Researcher: The target is beta-hydroxyacyl-ACP dehydratase from an Acidobacteriota bacterium.

Target sequence: MPAEIMIVEAMAQFAGGLVFESRGFFTGIDRCEVLRAVEPGDVVTIHVELEAEFGGTFRFSGSGSIDGVDVVRGRFYLSSAQA

Starting binder: SLVLFSSDDEYADEAAEYIAAALSNEEFKKFILAQLFKQSDLPDIEFVGPDEELNDDGSVDITYIFEDENGNEDEVTYKWEFNDDDELLVTVLS

In silico complex, binder last:
Amino acid sequence: MPAEIMIVEAMAQFAGGLVFESRGFFTGIDRCEVLRAVEPGDVVTIHVELEAEFGGTFRFSGSGSIDGVDVVRGRFYLSSAQA
Amino acid sequence: SLVLFSSDDEYADEAAEYIAAALSNEEFKKFILAQLFKQSDLPDIEFVGPDEELNDDGSVDITYIFEDENGNEDEVTYKWEFNDDDELLVTVLS
């Protein structure tokens, strides 16, 4: 279970780097799916896509994949400090 | 609220700062754990760390220590790096 948490964290960190010059906040997560356990030795590729922006809040879809096959998926929300 | 990110122009330094800021927030990890497993009762896991090591190739090794309810410690190390297509790769090392 720790690996899947770190994959979700990696998605959030990567997404925040795309939209914030300063601090941002993780303010929500929708449907989050673990499709396969992640094991030592696995190399997980992180993908995120901005889906919508409302005021200071950004909605992303994110995935972690191994050899092009998703193992973790989620939709999450990041917000600016100036909400 | 989780403080996630501060970015600048230096890609390797930015990754380490992002990791350190997020990984020190135990409330964030508890919240994510609850969402992933849709449980009101969180596992009794405590995160200690992270320890970051910047490698010469620009990747970052990140080590956590987990402590279960029996006081047993487990250590996990992850590698964060970007490939030539600017994709984030996370490798589970242990």
């Amino acid at each position: 279970m720790p690996a899947e948490i770190m994959i979700v964290e990696a998605m959030a960190q990567f997404a925040g780097g795309l939209v914030f010059e300063s601090r941002g906040f993780f303010t929500g997560i929708d449907r989050c799916e673990v499709l396969r356990a992640v094991e030592p030795g696995d190399v997980v590729t992180i993908h995120v896509e901005l889906e919508a922006e409302f005021g200071g809040t950004f909605r992303f879809s994110g995935s972690g994949s191994i050899d092009g096959v998703d193992v973790v998926r989620g939709r999450f929300y990041l917000s600016s400090a100036q909400a | 609220s989780l403080v996630l990110f501060s970015s600048d122009d230096e890609y390797a330094d930015e990754a380490a700062e992002y990791i350190a800021a997020a990984l020190s927030n135990e409330e964030f990890k508890k919240f994510i754990l609850a969402q992933l497993f849709k449980q009101s009762d969180l596992p009794d896991i405590e995160f200690v760390g992270p320890d970051e090591e910047l490698n010469d190739d620009g990747s970052v090794d990140i080590t956590y220590i987990f402590e279960d309810e029996n006081g047993n410690e487990d250590e996990v190390t992850y590698k964060w790096e970007f490939n030539d297509d600017d994709e984030l790769l996370v490798t589970v090392l242990s």

Modeller: All structures and outcomes here are computed rather than measured, with each effect judged by comparing how predicted interfaces score.

Researcher: The first step changes binder E to D at position 87 and V to I at position 90. E87 lies against target T45 and H47; V90 touches target I7 and I46 and pairs backbones with V44.

Modeller: It ranks worse, so the starting binder remains the reference. The variant cannot be placed reliably on the target, leaving no contacts to explain the loss.

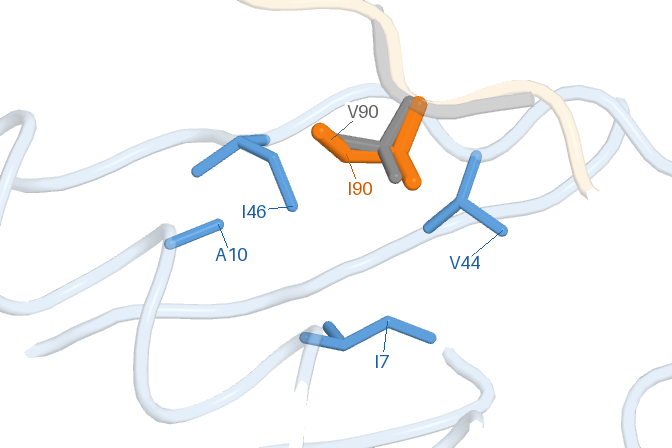
V to I at position 90 near target I7, V44 and I46, with the old side chain gray, the new orange and target residues blue. In every panel, a dashed line is a polar contact in that particular model; the description keeps to bonds found in a majority of the models.

Researcher: What about F to D at position 5, S to F at 6 and L to G at 33? Loop residue F5 touches target Q13, S6 has no lasting partner, and helical L33 meets target I5.

Modeller: That is inferior by the score, and its placement is again uncertain. Removing hydrophobic contacts or loosening the helix with glycine could be responsible.

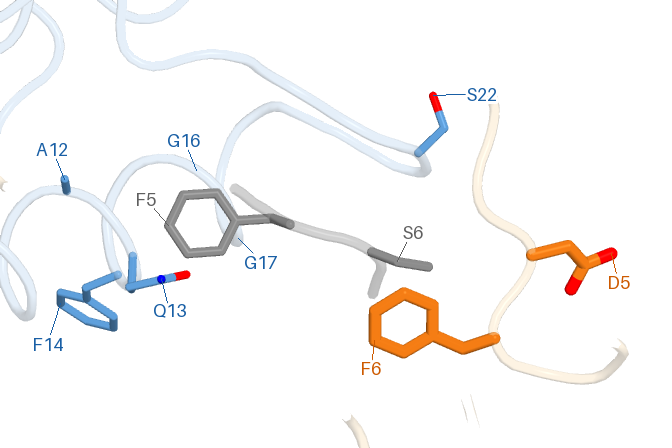
F to D at position 5 and S to F at 6, overlaid on the earlier pose near target Q13 and F14.

Researcher: And L to F at position 4, a loop residue resting on target G24?

Modeller: The ranking is about level. The ring reaches target Q13, G16 and F20 as well as G24, so extra contact alone need not help.

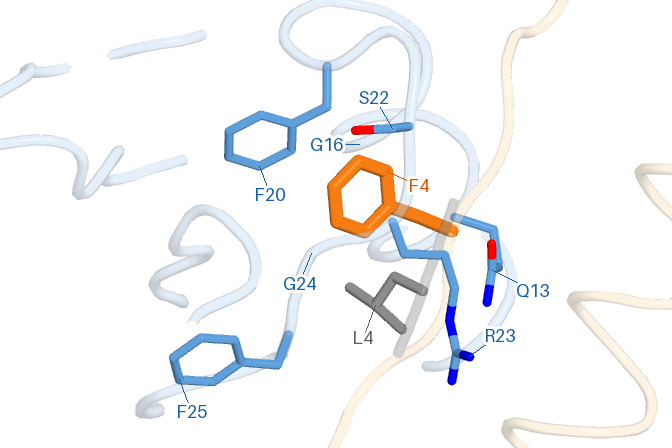
L to F at position 4, with target Q13, G16, F20 and G24.

Researcher: Next come A to L at position 22 and S to N at 40. A22, in the binder's first helix, grazes target E9 and Q13; S40, in its second, makes no steady contact.

Modeller: This ranks better and becomes the reference. L22 lies against target Q13, with a backbone hydrogen bond to it, while N40 brushes target I5. The pose shifts: binder Y18 gains a hydrogen bond to target G17's backbone, and the second helix trades contacts. Leucine may fill space alanine left open, though neither change is isolated.

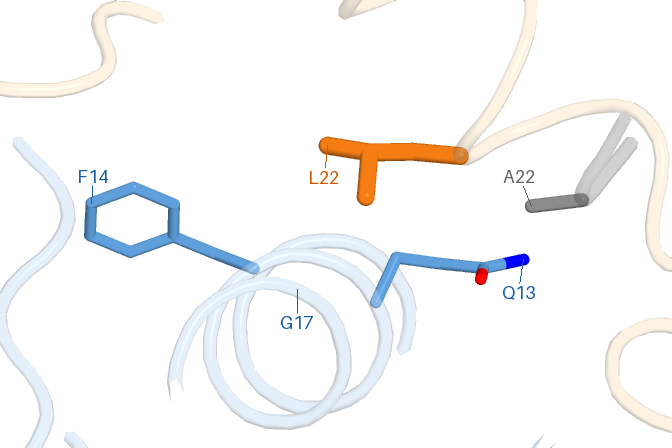
A to L at position 22 near target Q13, F14 and G17, with the old binder overlaid on the new pose.

Researcher: What does L to V at position 88 do? This fifth-strand leucine contacts target F14 and I46, pairing backbones with I46.

Modeller: It ranks far worse. Valine keeps those partners, but the pose moves. Possibly the shorter side chain reaches them only by drawing the binder into a less favorable position.

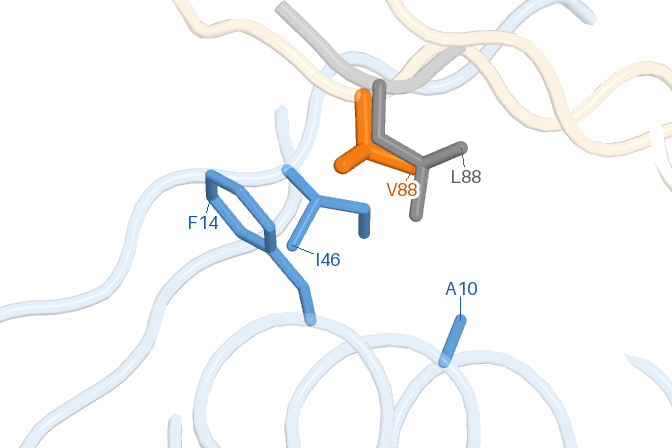
L to V at position 88, with target A10, F14 and I46.

Researcher: Consider L to N at position 33 with W to F at 80. L33 now touches target M6, and W80, in the fourth strand, covers target A10 and Q13.

Modeller: By the score, the pair is inferior. N33 has no stable contact, F80 only skims target A10, and the shifted pose costs binder Y18, L22 and F28 contacts. Reduced nonpolar coverage of the target helix is a plausible cause.

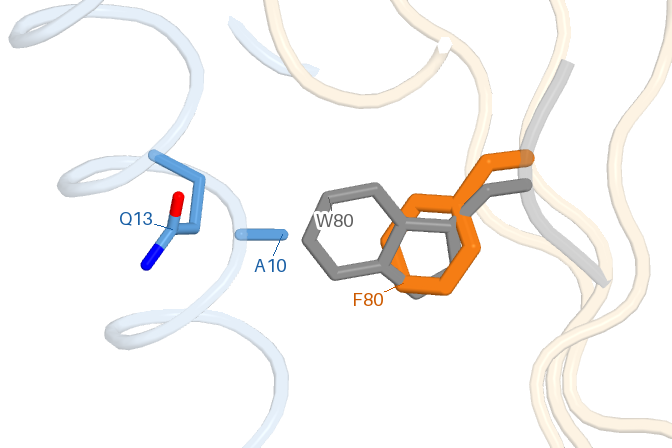
W to F at position 80, with target A10 and Q13.

Researcher: How about Y to D at position 18, E to P at 27 and E to D at 87? Y18 bonds to target G17, helical E27 has no regular partner, and E87 touches target T45 and hydrogen-bonds to H47.

Modeller: The score hardly moves. D18 and P27 make no steady contact, D87 just grazes target T45, and binder L42 picks up target I5. The lost hydrogen bonds seem dispensable, or are compensated.

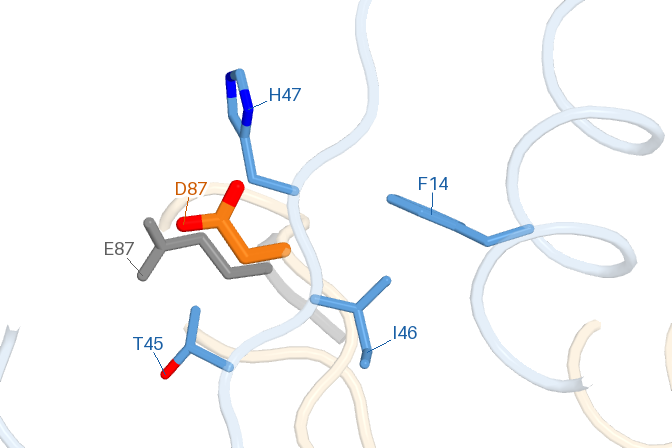
E to D at position 87, with target T45 and H47.

Researcher: Suppose V to I at position 90 comes with S to V at 94. V90 sits against target I7 and I46, while terminal S94 brushes target P40.

Modeller: It roughly ties with the reference. I90 exchanges target I7 for A10, keeping I46 and the V44 pairing, and V94 remains peripheral. Isoleucine apparently fits in this background.

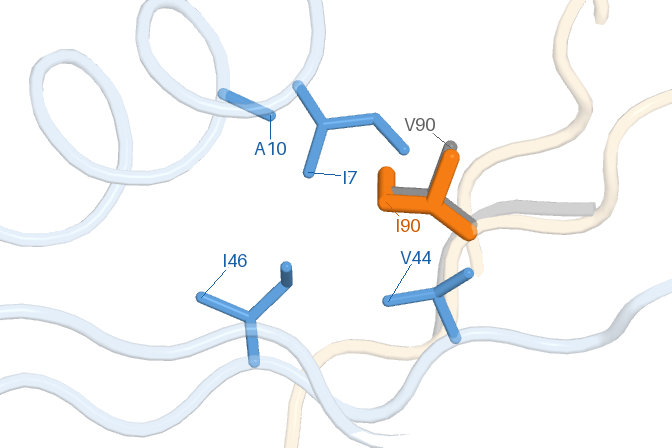
V to I at position 90, with target I7, A10, V44 and I46.

Researcher: Take F to M at position 66, L to M at 89 and S to D at 94. Third-strand F66 grazes target P2, L89 spans target V43 and T45, and S94 skims target P40.

Modeller: There is no clear difference. M66 brushes target M6, M89 retains only target V43, and D94 still skims target P40. The altered contacts probably contribute little here.

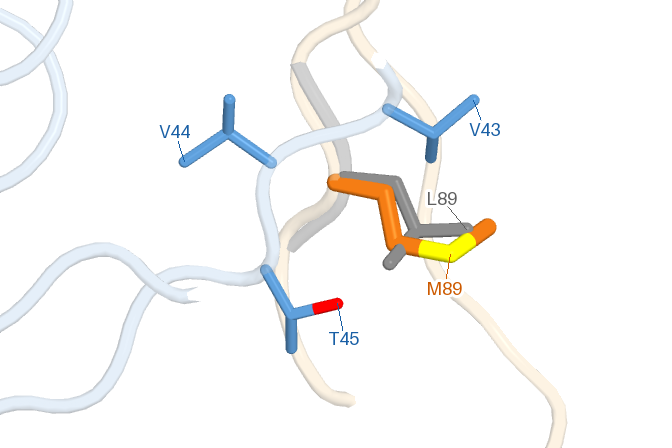
L to M at position 89, with target V43 and T45.

Researcher: What of F to T at position 66, L to Y at 88 and V to A at 92? F66 grazes target P2, and L88 meets target F14 and I46. V92 touches target V38, E39 and P40, pairing backbones with G41 and D42.

Modeller: This is far inferior by the score, with no trustworthy placement. Tyrosine may crowd its site and alanine may leave a gap, but their effects cannot be separated.

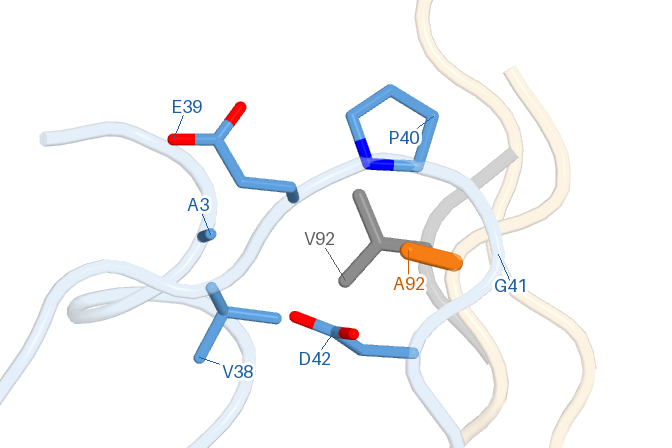
V to A at position 92, with target V38 through D42.

Researcher: Another step combines D to E at position 86, L to V at 88 and L to E at 89. On the target, the old residues respectively graze F14, contact F14 and I46, and span V43 and T45.

Modeller: It ranks worse. E86 has no steady partner, V88 keeps leucine's, and E89 retains target V43. The pose shifts, costing binder F28, W80 and V90 contacts. That again suggests valine at 88 seats the strand poorly.

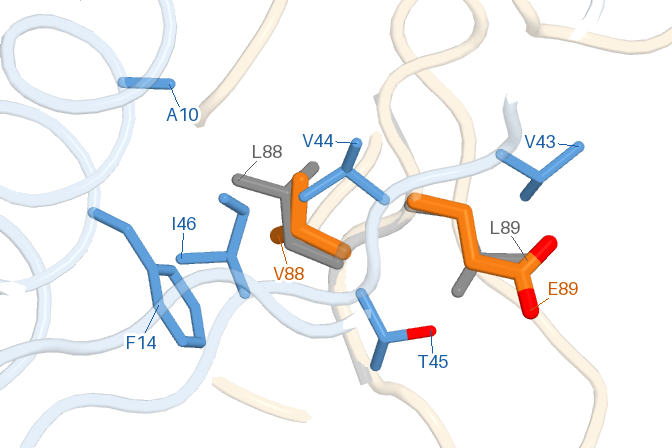
L to V at position 88 and L to E at 89, with target F14, V43, T45 and I46.

Researcher: And F to I at position 28, Q to F at 35 and L to Q at 89? In the second helix, F28 touches target Q13, F25 and F26, and Q35 meets target F26. L89 covers target V43 and T45.

Modeller: Superior by the score, this becomes the reference. I28 rests on target A12 and Q13, F35 reaches target I29, and Q89 keeps leucine's partners while hydrogen-bonding to target T45. Binder L22, N25 and E27 gain contacts, though Y18 loses its bond. Better helix seating and a polar partner for threonine may both contribute.

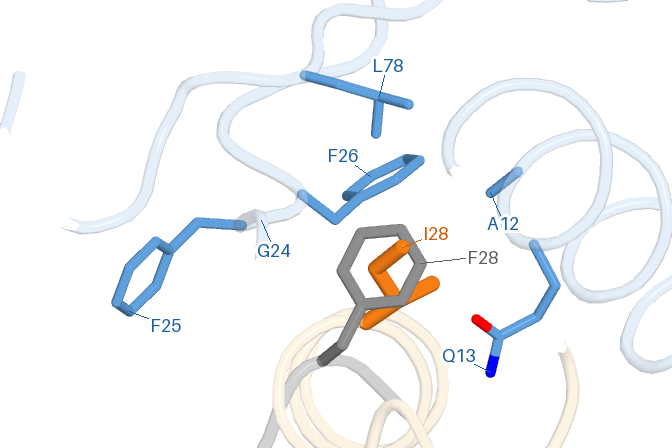
F to I at position 28, with target A12, Q13, F25 and F26.

Researcher: Now K to S at position 29, I to A at 32 and E to L at 52? K29 forms a salt bridge with target E9, I32 touches target E9 and F26, and second-strand E52 has no lasting contact.

Modeller: The ranking is essentially unchanged. S29 hydrogen-bonds to target E9, A32 keeps target F26, and L52 stays uninvolved. Binder I28 gains target F25 and L78, perhaps offsetting the lost bridge.

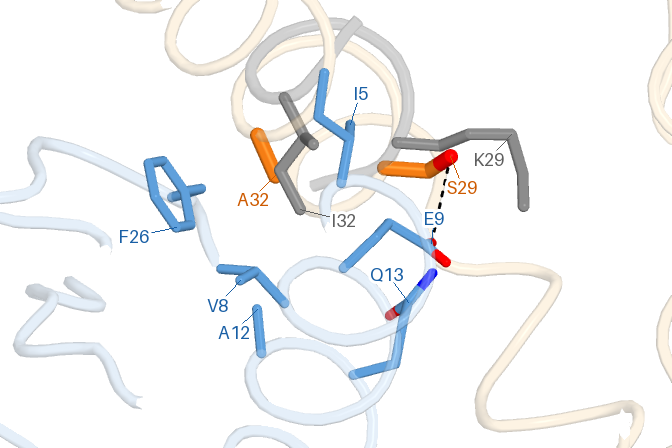
I to A at position 32 and K to S at 29, with target E9 and F26.

Researcher: What happens with F to G at position 31, where the binder's second helix leans on target F26?

Modeller: It ranks better and is carried forward as the reference. G31 scarcely reaches target F26, while binder I28 gains target F25 and L78. Glycine usually destabilizes helices, but removing the ring may let its neighbors settle. The preceding step gains those same contacts without benefit, so they are not the whole explanation.

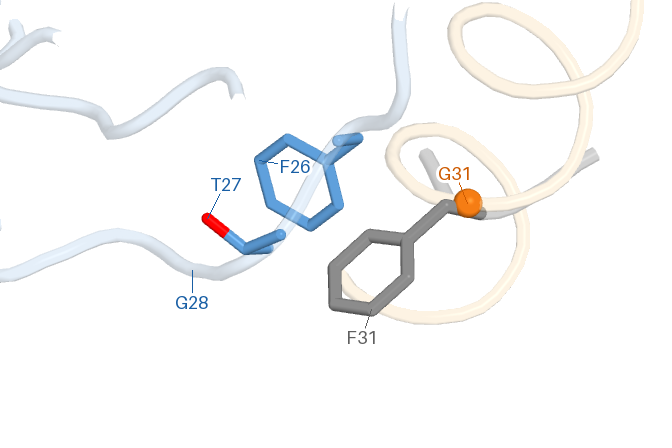
F to G at position 31, with target F26, T27 and G28.

Researcher: And D to E at position 9, a first-helix residue without steady target contact?

Modeller: It scores about the same. Glutamate also finds no partner and preserves the charge, which probably explains why.

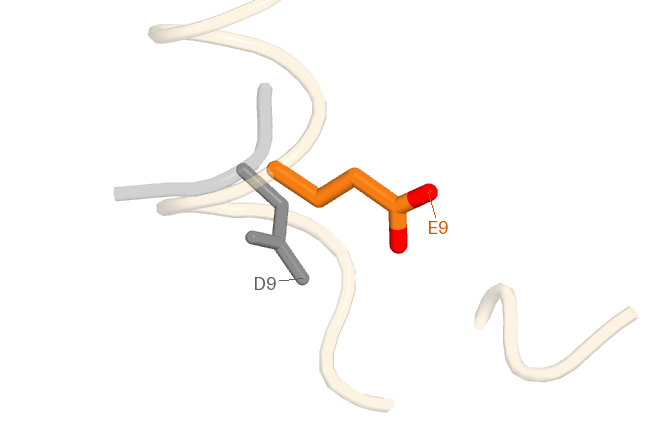
D to E at position 9, with no target residue near enough to draw.

Researcher: Consider L to Y at position 22, F to Y at 66 and T to Q at 91. L22 contacts target Q13 and F14, F66 now meets target M1 and M6, and T91 touches target V43.

Modeller: The combination ranks worse. Y22 only grazes target Q13, Y66 loses target M6, and binder L33, F82 and V92 shed contacts. Q91 adds a hydrogen bond to target G41's backbone, apparently too little to repay the lost packing.

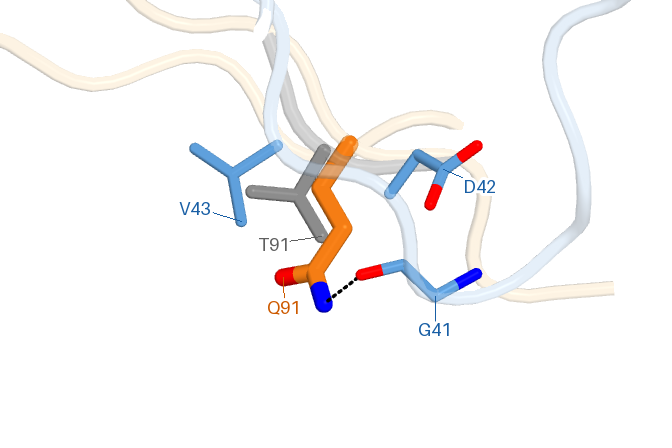
T to Q at position 91, with target G41, D42 and V43.

Researcher: How does Y to L at position 18 fare? The tyrosine now just brushes target G17.

Modeller: About level with the reference. Leucine makes no steady contact, while binder N25 gains target G24 and binder F82 loses target F14. Position 18 seems marginal.

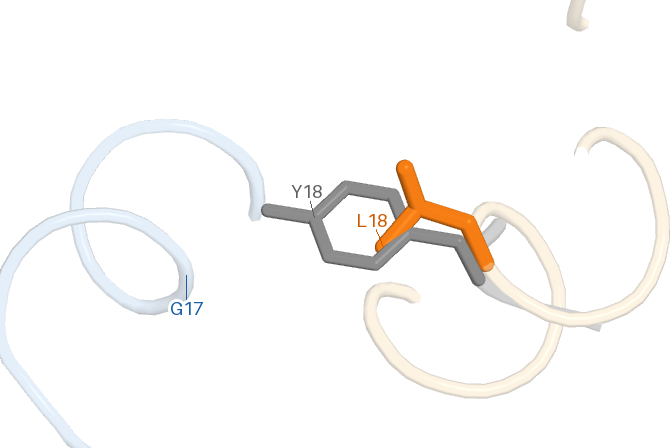
Y to L at position 18, with target G17.

Researcher: What about V to P at position 3, V to I at 48 and N to D at 70? Position 48 is in the first strand, the others in loops, and none steadily touches the target.

Modeller: The ranking holds steady, presumably because the replacements also stay out of the interface.

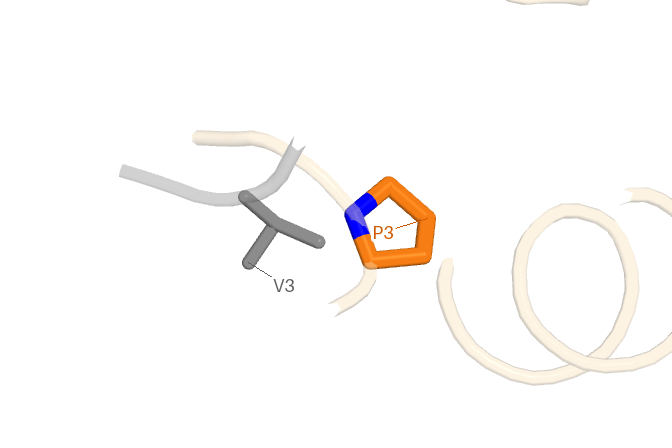
V to P at position 3, with the old binder overlaid on the new pose and no target residue within drawing range.

Researcher: Which design is best overall?

Modeller: The reference carrying L22, I28, G31, F35, N40 and Q89. It ranks far better than the start, and its interface is confidently predicted.

Its sequence: SLVLFSSDDEYADEAAEYIAALLSNEEIKKGILAFLFKQNDLPDIEFVGPDEELNDDGSVDITYIFEDENGNEDEVTYKWEFNDDDELQVTVLS

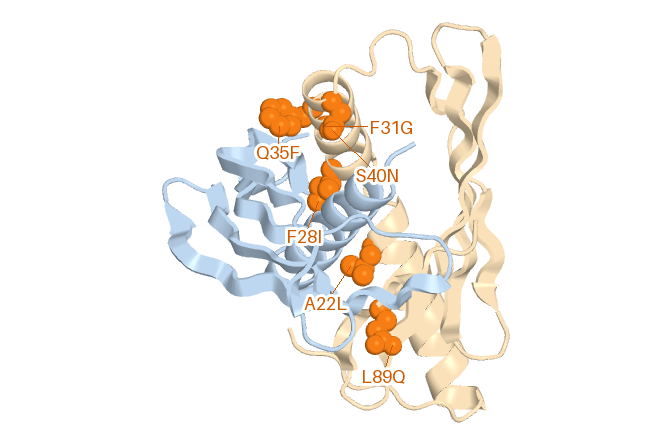
The final complex, with the target pale blue, the binder pale orange and side chains differing from the start as orange spheres.

Researcher: What does this target want from a binder?

Modeller: The predictions favor a strand pairing with target G41 to I46, with leucine at binder position 88, branched nonpolar residues at 90 and 92, and room for glutamine at 89. Along the target's helix, they favor binder L22 and W80 around Q13, with binder L33 against target M6. Near target F25, F26 and I29, they favor nonpolar binder I28 and F35, and glycine over phenylalanine at 31.

The preferences at 31 and 88 rest on single changes; the others are inferred from combinations. The predictions argue against valine at 88 and, less directly, tyrosine at 22 or 88, smaller residues at 80 or 92, and glycine or asparagine at 33.